Interviewer: The target is a phage tail assembly chaperone from Gammaproteobacteria, possibly just one domain of it. Its site is a helical surface flanked by loops.

The target sequence is: MAASFKIGVASVTKTIDIHRPGMEPEQFTAEIRVRSLDDQEALDKKLKAAETHNTKHVREDLLALGGIVGADDKPAESSKELLDAVYKDPYAHVALCKAWGEVQRGVSEHVAKN

The starting 63-residue minibinder is: SETIEERESRLFAMAVAILKRDLGIKLDKDELAEIKEGIKGRWTDNVFDVAELILDYIDKNLN

The two are predicted to dock like this:
Amino acid sequence: MAASFKIGVASVTKTIDIHRPGMEPEQFTAEIRVRSLDDQEALDKKLKAAETHNTKHVREDLLALGGIVGADDKPAESSKELLDAVYKDPYAHVALCKAWGEVQRGVSEHVAKN
Amino acid sequence: SETIEERESRLFAMAVAILKRDLGIKLDKDELAEIKEGIKGRWTDNVFDVAELILDYIDKNLN
């Protein structure tokens, strides 16, 4: 069952919890690209140099969504249109940006094997 | 070094900027002052936690 070592973009799937005031908790999953340490350093310098903080890098690293139910009560397919729509929802946007940070910070902890 | 109050003000300003630029949420000066006081002391070092606190306050108190 061992897979070959794959050179390329690593990713982590995170469970995203949304809790709008007065509503039951909602949950979906997001596959988030892991940036290399060099890429993260370059991004940090770019963001520090910018006068306005923005979250384009988070949308760029958002590879797929799962566990989302469409208006027909059937699973919605992970498409660019779905990702864009979810990213515009204020609570989902903030939760995804927070999860992105957790993924990048957690990479070095996961690399440190037992 | 930055005081706790200075860090909190900086993080709040960053969170407000994110909500405005990326989500189109606009808050006037009186709303910002009310929110800042209402979430005071609940902050973390994560700007997006602060942004969530702002959203929660708006939904509960400002509609």

How do they meet?

Designer: Binder helix 1 lies against the target loop from Thr52 to Thr55 and reaches Pro90 and His93. Helix 3 covers the target's helical stretch from Pro90 to Lys98 and touches Pro21. Every structure and binding outcome here comes from computation, with no experimental measurement behind it. Each candidate is compared with the parent sequence, meaning the best design so far.

Interviewer: Is the Asp49Pro candidate worse at binding than the parent sequence?

Designer: Yes, it is predicted to be worse. Asp49, in binder helix 3, forms a salt bridge with target Lys98. Proline removes the charge and tends to disrupt helices, and either effect could explain why no reliable pose emerges.

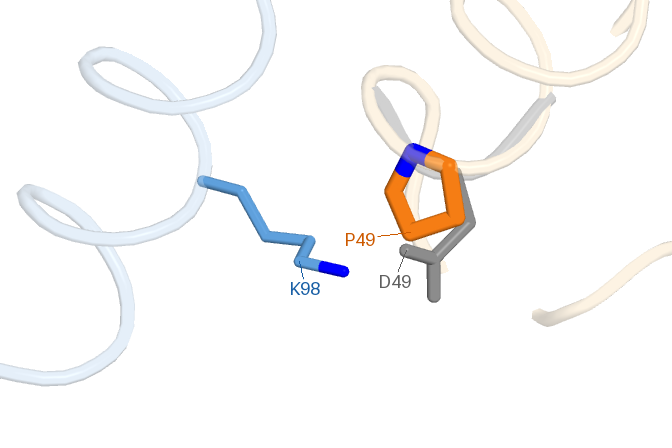
Asp49Pro overlaid on the parent's pose near target Lys98, with the old side chain gray, the new one orange and target residues blue. Only one of the repeated predictions is pictured each time, with dashes for its possible hydrogen bonds; the text counts only contacts that most of the models share.

Interviewer: How does Asp22Leu look for binding?

Designer: Poor; predicted binding deteriorates. Asp22 in helix 1 hydrogen-bonds to the backbone and side chain of target Thr55 and rests against His93. Leucine's side chain cannot make those bonds, which may be why the binder's placement becomes uncertain.

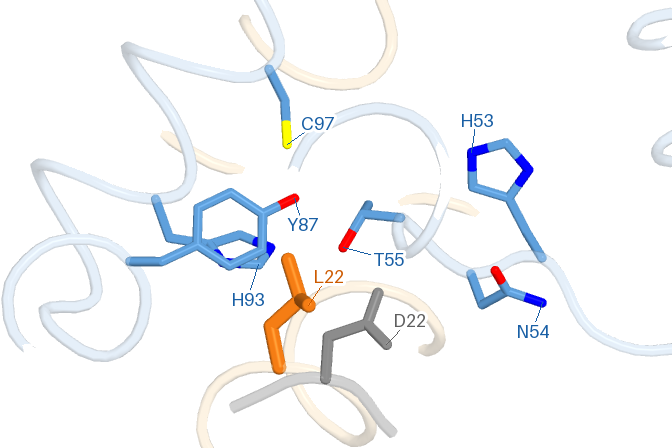
Asp22Leu overlaid on the parent's pose, with target residues including Thr55 and His93.

Interviewer: Does Arg21Tyr make the binder bind the target better?

Designer: No, it is expected to bind worse. Arg21 in helix 1 hydrogen-bonds to target Thr52 and touches Asn54. A rigid ring may suit this polar loop poorly, though the pose is too uncertain to tell.

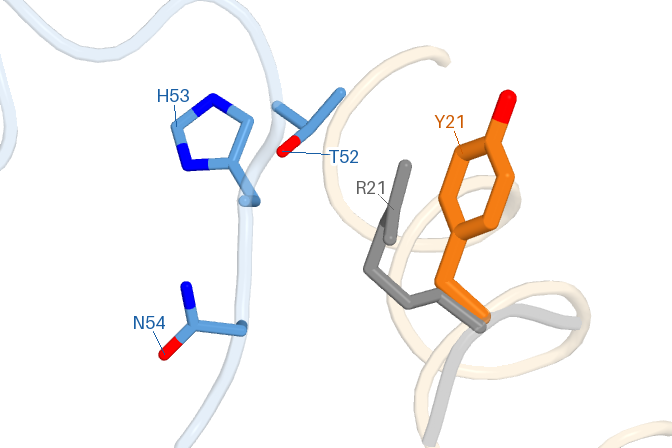
Arg21Tyr beside target Thr52, His53 and Asn54.

Interviewer: What does Leu23Tyr do to binding?

Designer: It weakens predicted binding. Leu23 in helix 1 nestles against target Pro90 and His93. Tyrosine yields no dependable pose, perhaps because it is too large for that space.

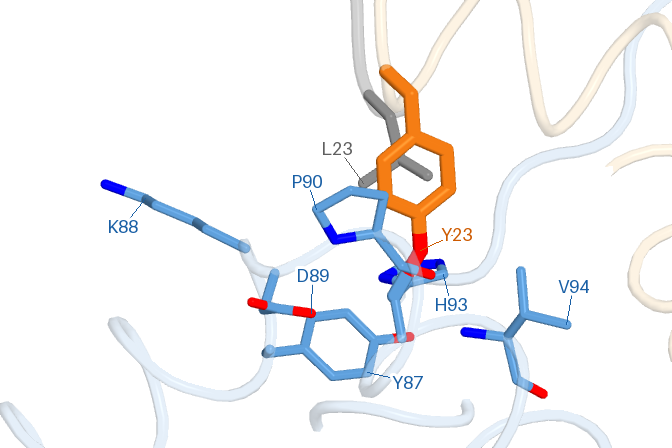
Leu23Tyr among target residues including Pro90 and His93.

Interviewer: Say what Arg21Asp does to the interaction with the target.

Designer: It greatly tightens the modelled interaction, and this candidate becomes the parent sequence. Arginine's contacts with target Thr52 and Asn54 disappear, and aspartate finds no consistent partner. Elsewhere, binder Asp56 gains contact with target Pro21 and a backbone hydrogen bond to Tyr91. A shorter, acidic residue may let the binder settle better, but the local contacts don't explain so large a gain.

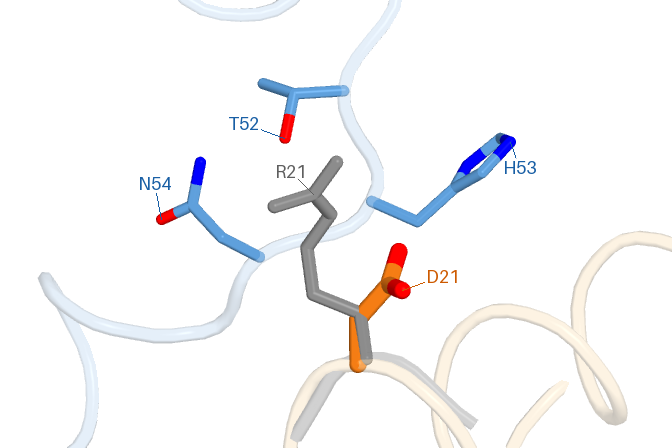
Arg21Asp beside target Thr52, His53 and Asn54.

Interviewer: If Leu19Trp were the only difference from the parent sequence, would binding remain the same?

Designer: No, it is predicted to fall sharply. Leu19 in helix 1 only grazes target Val94, and tryptophan leaves the complex without a trustworthy pose. Its bulk may disturb the binder's own packing.

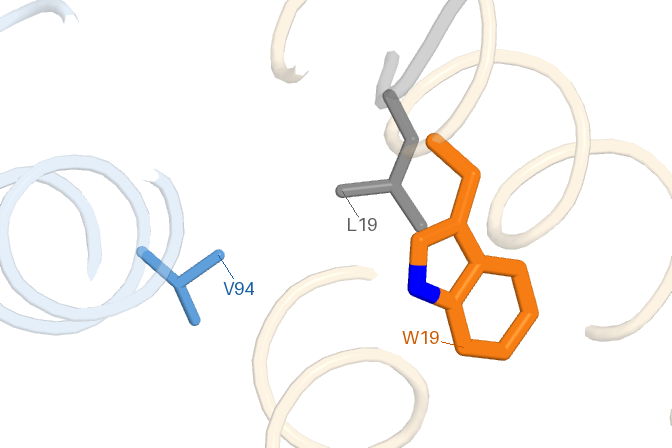
Leu19Trp overlaid on the parent's pose near target Val94.

Interviewer: Is the Asp56Gln candidate worse at binding than the parent sequence?

Designer: No, it is predicted to be better, and the mutation is carried forward. Asp56 in helix 3 touches target Pro21 and hydrogen-bonds to Tyr91. Glutamine lies against both and hydrogen-bonds to the backbone of target His19. Its extra length and amide donor probably allow that bond, which aspartate could not donate.

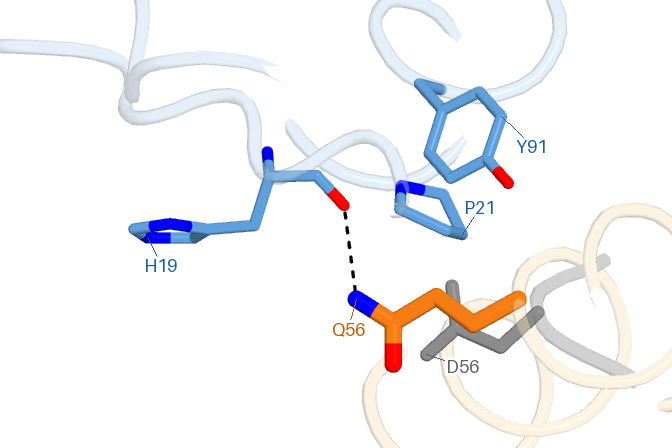
Asp56Gln with target His19, Pro21 and Tyr91.

Interviewer: How does Glu52Phe look for binding?

Designer: Unfavorable; computed binding declines. Glu52 in helix 3 just brushes target His19 and Val94. Phenylalanine reaches target Tyr91, but binder Gln56 loses its packing there, so the new ring may displace a more useful neighbor.

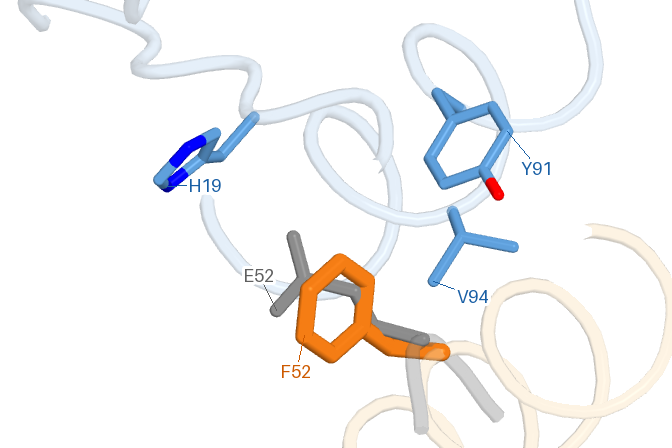
Glu52Phe with target His19, Tyr91 and Val94.

Interviewer: Does Leu55Tyr improve binding?

Designer: No, predicted binding is far worse. Leu55 in helix 3 sits against target Pro90 and Tyr91, with a backbone hydrogen bond to Tyr91. Tyrosine keeps the packing but loses that bond, while binder Asp22 gains one to target His53. The larger ring may push helix 3 out of position.

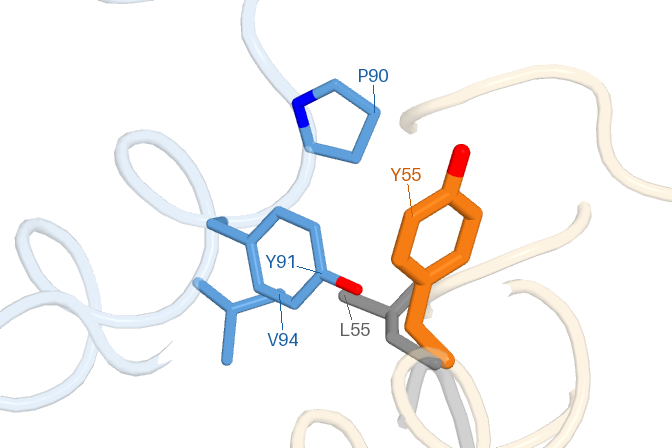
Leu55Tyr with target Pro90, Tyr91 and Val94.

Interviewer: What does Asn46Arg do to binding?

Designer: It severely weakens modelled binding. Asn46, in a binder loop, touches target Lys98. Arginine would put one positive charge near another, so repulsion is plausible, although there is no reliable pose to confirm it.

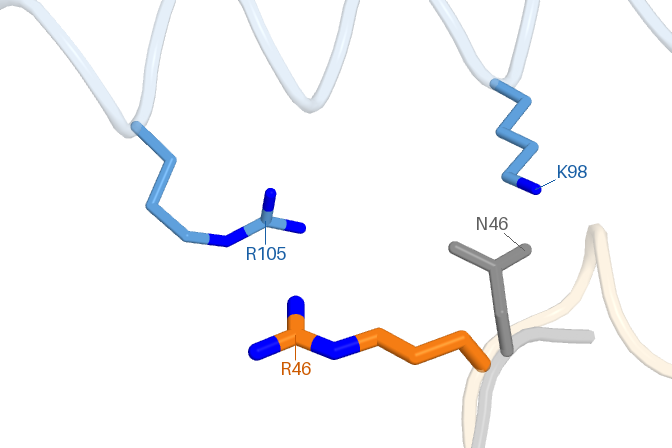
Asn46Arg overlaid on the parent's pose near target Lys98 and Arg105.

Interviewer: Say what Asp21Glu does to the interaction.

Designer: Nothing notable; the predicted interaction holds, and aspartate stays. In the current parent sequence, Asp21 hydrogen-bonds to the backbone of target His53, whereas glutamate simply leans on that residue. With both acids doing well, unlike arginine and tyrosine, charge may matter more than a particular contact.

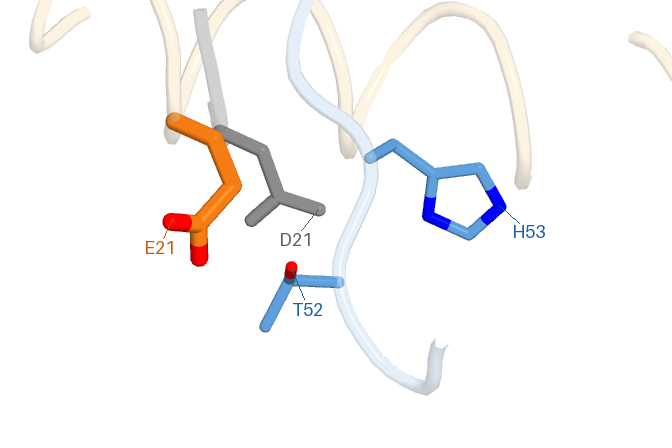
Asp21Glu beside target Thr52 and His53.

Interviewer: If Ala51Phe were the only change, would binding remain the same?

Designer: No, it is expected to drop steeply. Ala51 in helix 3 fits against target Val94. Phenylalanine adds target His93, and other contacts appear around Thr55 and Lys88. However, binder Asp22 loses its hydrogen bond to target His93, binder Asp49 its packing against Lys98, and binder Gln56 its bond to His19. The ring probably acts as a wedge.

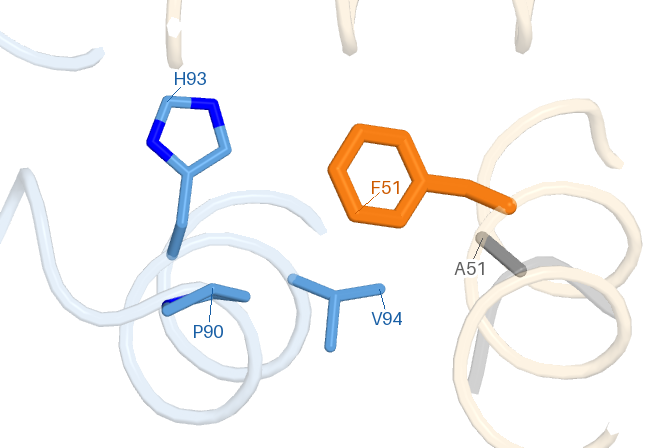
Ala51Phe with target Pro90, His93 and Val94.

Interviewer: Is the Asp22Asn candidate worse at binding than the parent sequence?

Designer: No, its predicted binding is better, so it becomes the parent sequence. Asp22 hydrogen-bonds to target Thr55 and His93. Asparagine gives up His93, keeps Thr55, touches Asn54 and bonds to the backbones of His53 and Thr55, while binder Ile18 loses contact with target His53. An amide both donates and accepts hydrogen bonds, which likely suits this loop, whereas leucine's side chain does neither.

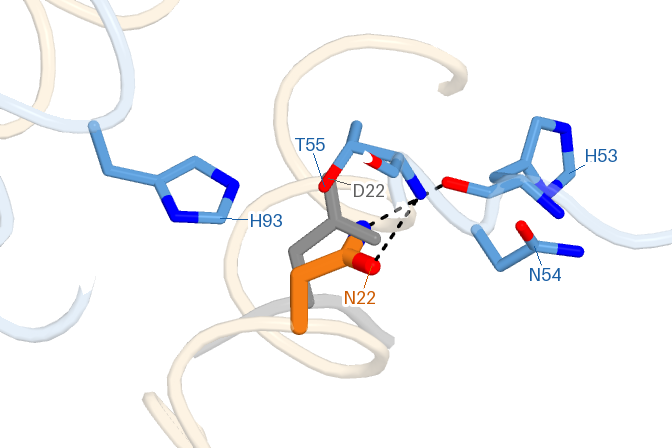
Asp22Asn with target His53, Asn54, Thr55 and His93.

Interviewer: How does Leu19Tyr look for binding?

Designer: Poor; modelled binding weakens. Tyrosine makes fuller contact with target Val94 than leucine does, and binder Met14 and Leu23 pick up target His53 and Lys88, respectively. Those gains don't explain the decline. As with tryptophan, an aromatic ring may fit badly within the binder.

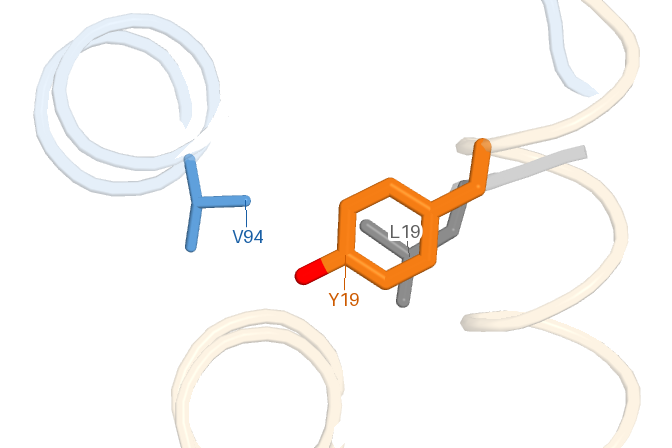
Leu19Tyr near target Val94.

Interviewer: Does Met14Ser make it bind better?

Designer: No, predicted binding stays about the same, and methionine remains. Both side chains only skim target His53 from helix 1, so there seems little to lose by shortening this one.

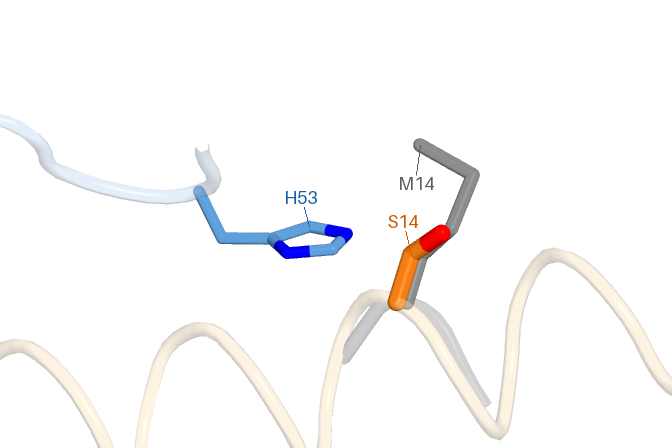
Met14Ser near target His53.

Interviewer: What does Glu52Leu do to binding?

Designer: Nothing notable; computed binding holds steady, and glutamate stays. Leucine trades glancing contacts with target His19 and Val94 for packing against Tyr91. Unlike phenylalanine, it spares the contacts of binder Gln56, which may be why it is tolerated.

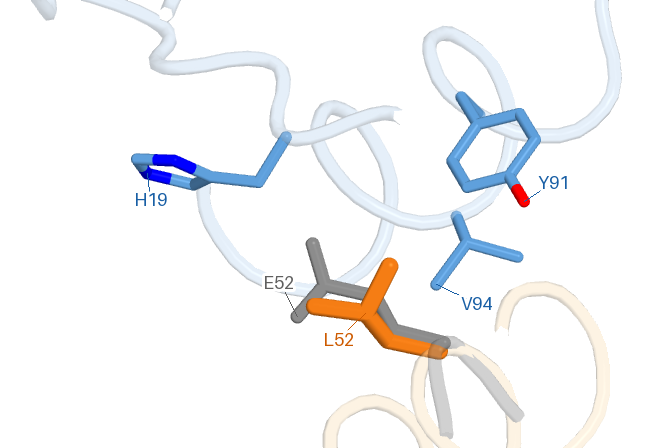
Glu52Leu with target His19, Tyr91 and Val94.

Interviewer: Say what Ala17Gln does to the interaction.

Designer: The modelled interaction is essentially unchanged, so the mutation is not kept. Ala17 in helix 1 already touches target His53, and the longer glutamine does the same without adding a hydrogen bond.

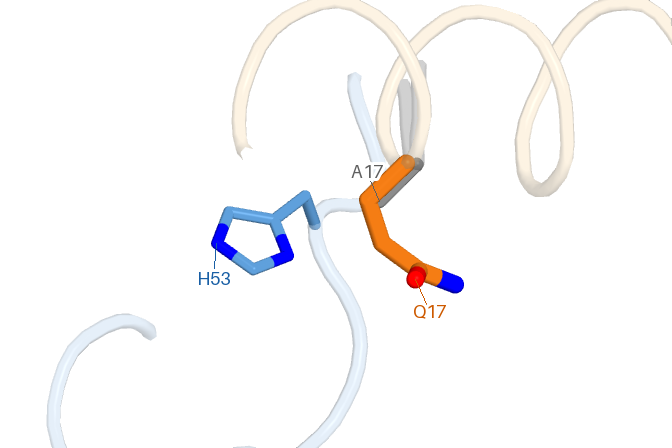
Ala17Gln near target His53.

Interviewer: If Lys60Phe were the only difference, would binding remain the same?

Designer: No, it is predicted to decrease greatly. Lys60 in helix 3 lightly brushes target Pro21. With phenylalanine, the binder adopts a different pose, setting the ring against target Leu43, Asp44, Leu47 and Trp100. An exposed hydrophobic group may favor a competing patch.

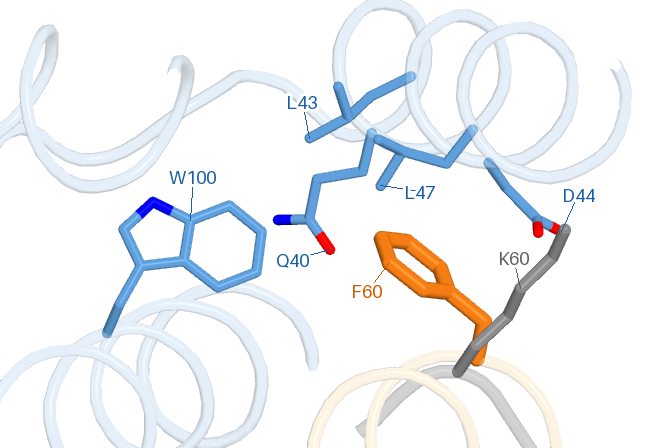
Lys60Phe, with the old binder overlaid on the new pose, near target Gln40, Leu43, Asp44, Leu47 and Trp100.

Interviewer: Is the Met14His candidate worse at binding than the parent sequence?

Designer: No, they are predicted to be comparable, and the parent sequence stands. Histidine meets target His53 more fully than methionine does, and binder Asp21 gains contact with target Thr52. Together with serine's result, that suggests a tolerant position.

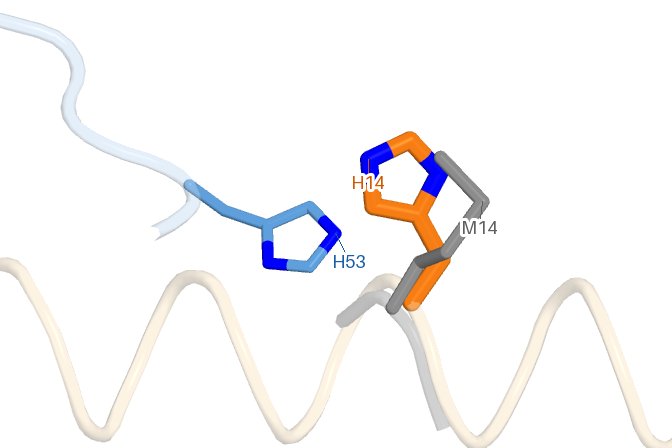
Met14His near target His53.

Interviewer: Which design is best overall?

Designer: The one carrying Arg21Asp/Asp22Asn/Asp56Gln. It is predicted to bind far better than the start, with a confidently modelled interface.

Its sequence is: SETIEERESRLFAMAVAILKDNLGIKLDKDELAEIKEGIKGRWTDNVFDVAELILQYIDKNLN

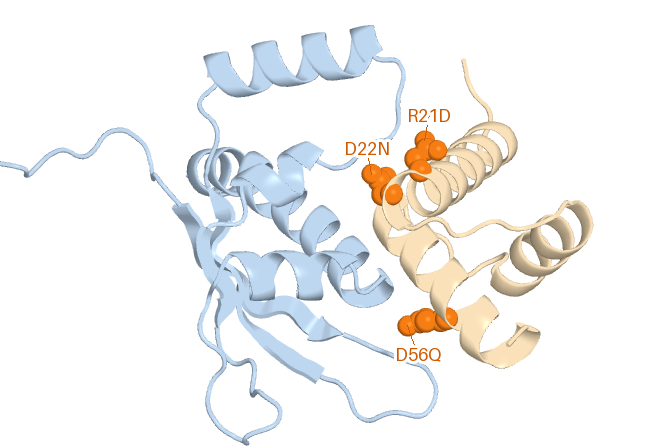
The whole final complex, with the target pale blue, the binder pale orange and the side chains of Arg21Asp/Asp22Asn/Asp56Gln as orange spheres.

Interviewer: What does this target want from a binder?

Designer: The predictions favor a compact hydrophobic center, with binder Leu23, Phe48, Ala51 and Leu55 covering the target surface from Pro90 to Lys98. Around it, they favor amides that reach loop backbone: binder Asn22 for target His53 and Thr55, and binder Gln56 for target His19. Binder Asp49 pairs with target Lys98, binder Asp59 hydrogen-bonds to target Tyr91, and either acid suits binder position 21. Positions 14 and 17 appear more forgiving.

On the binder, the predictions argue against aromatic rings at 19, 21, 23, 51, 52, 55 and 60, leucine at 22, arginine at 46 and proline at 49. They favor side chains that fit while preserving their neighbors' interactions, even when a bulkier choice touches more of the target.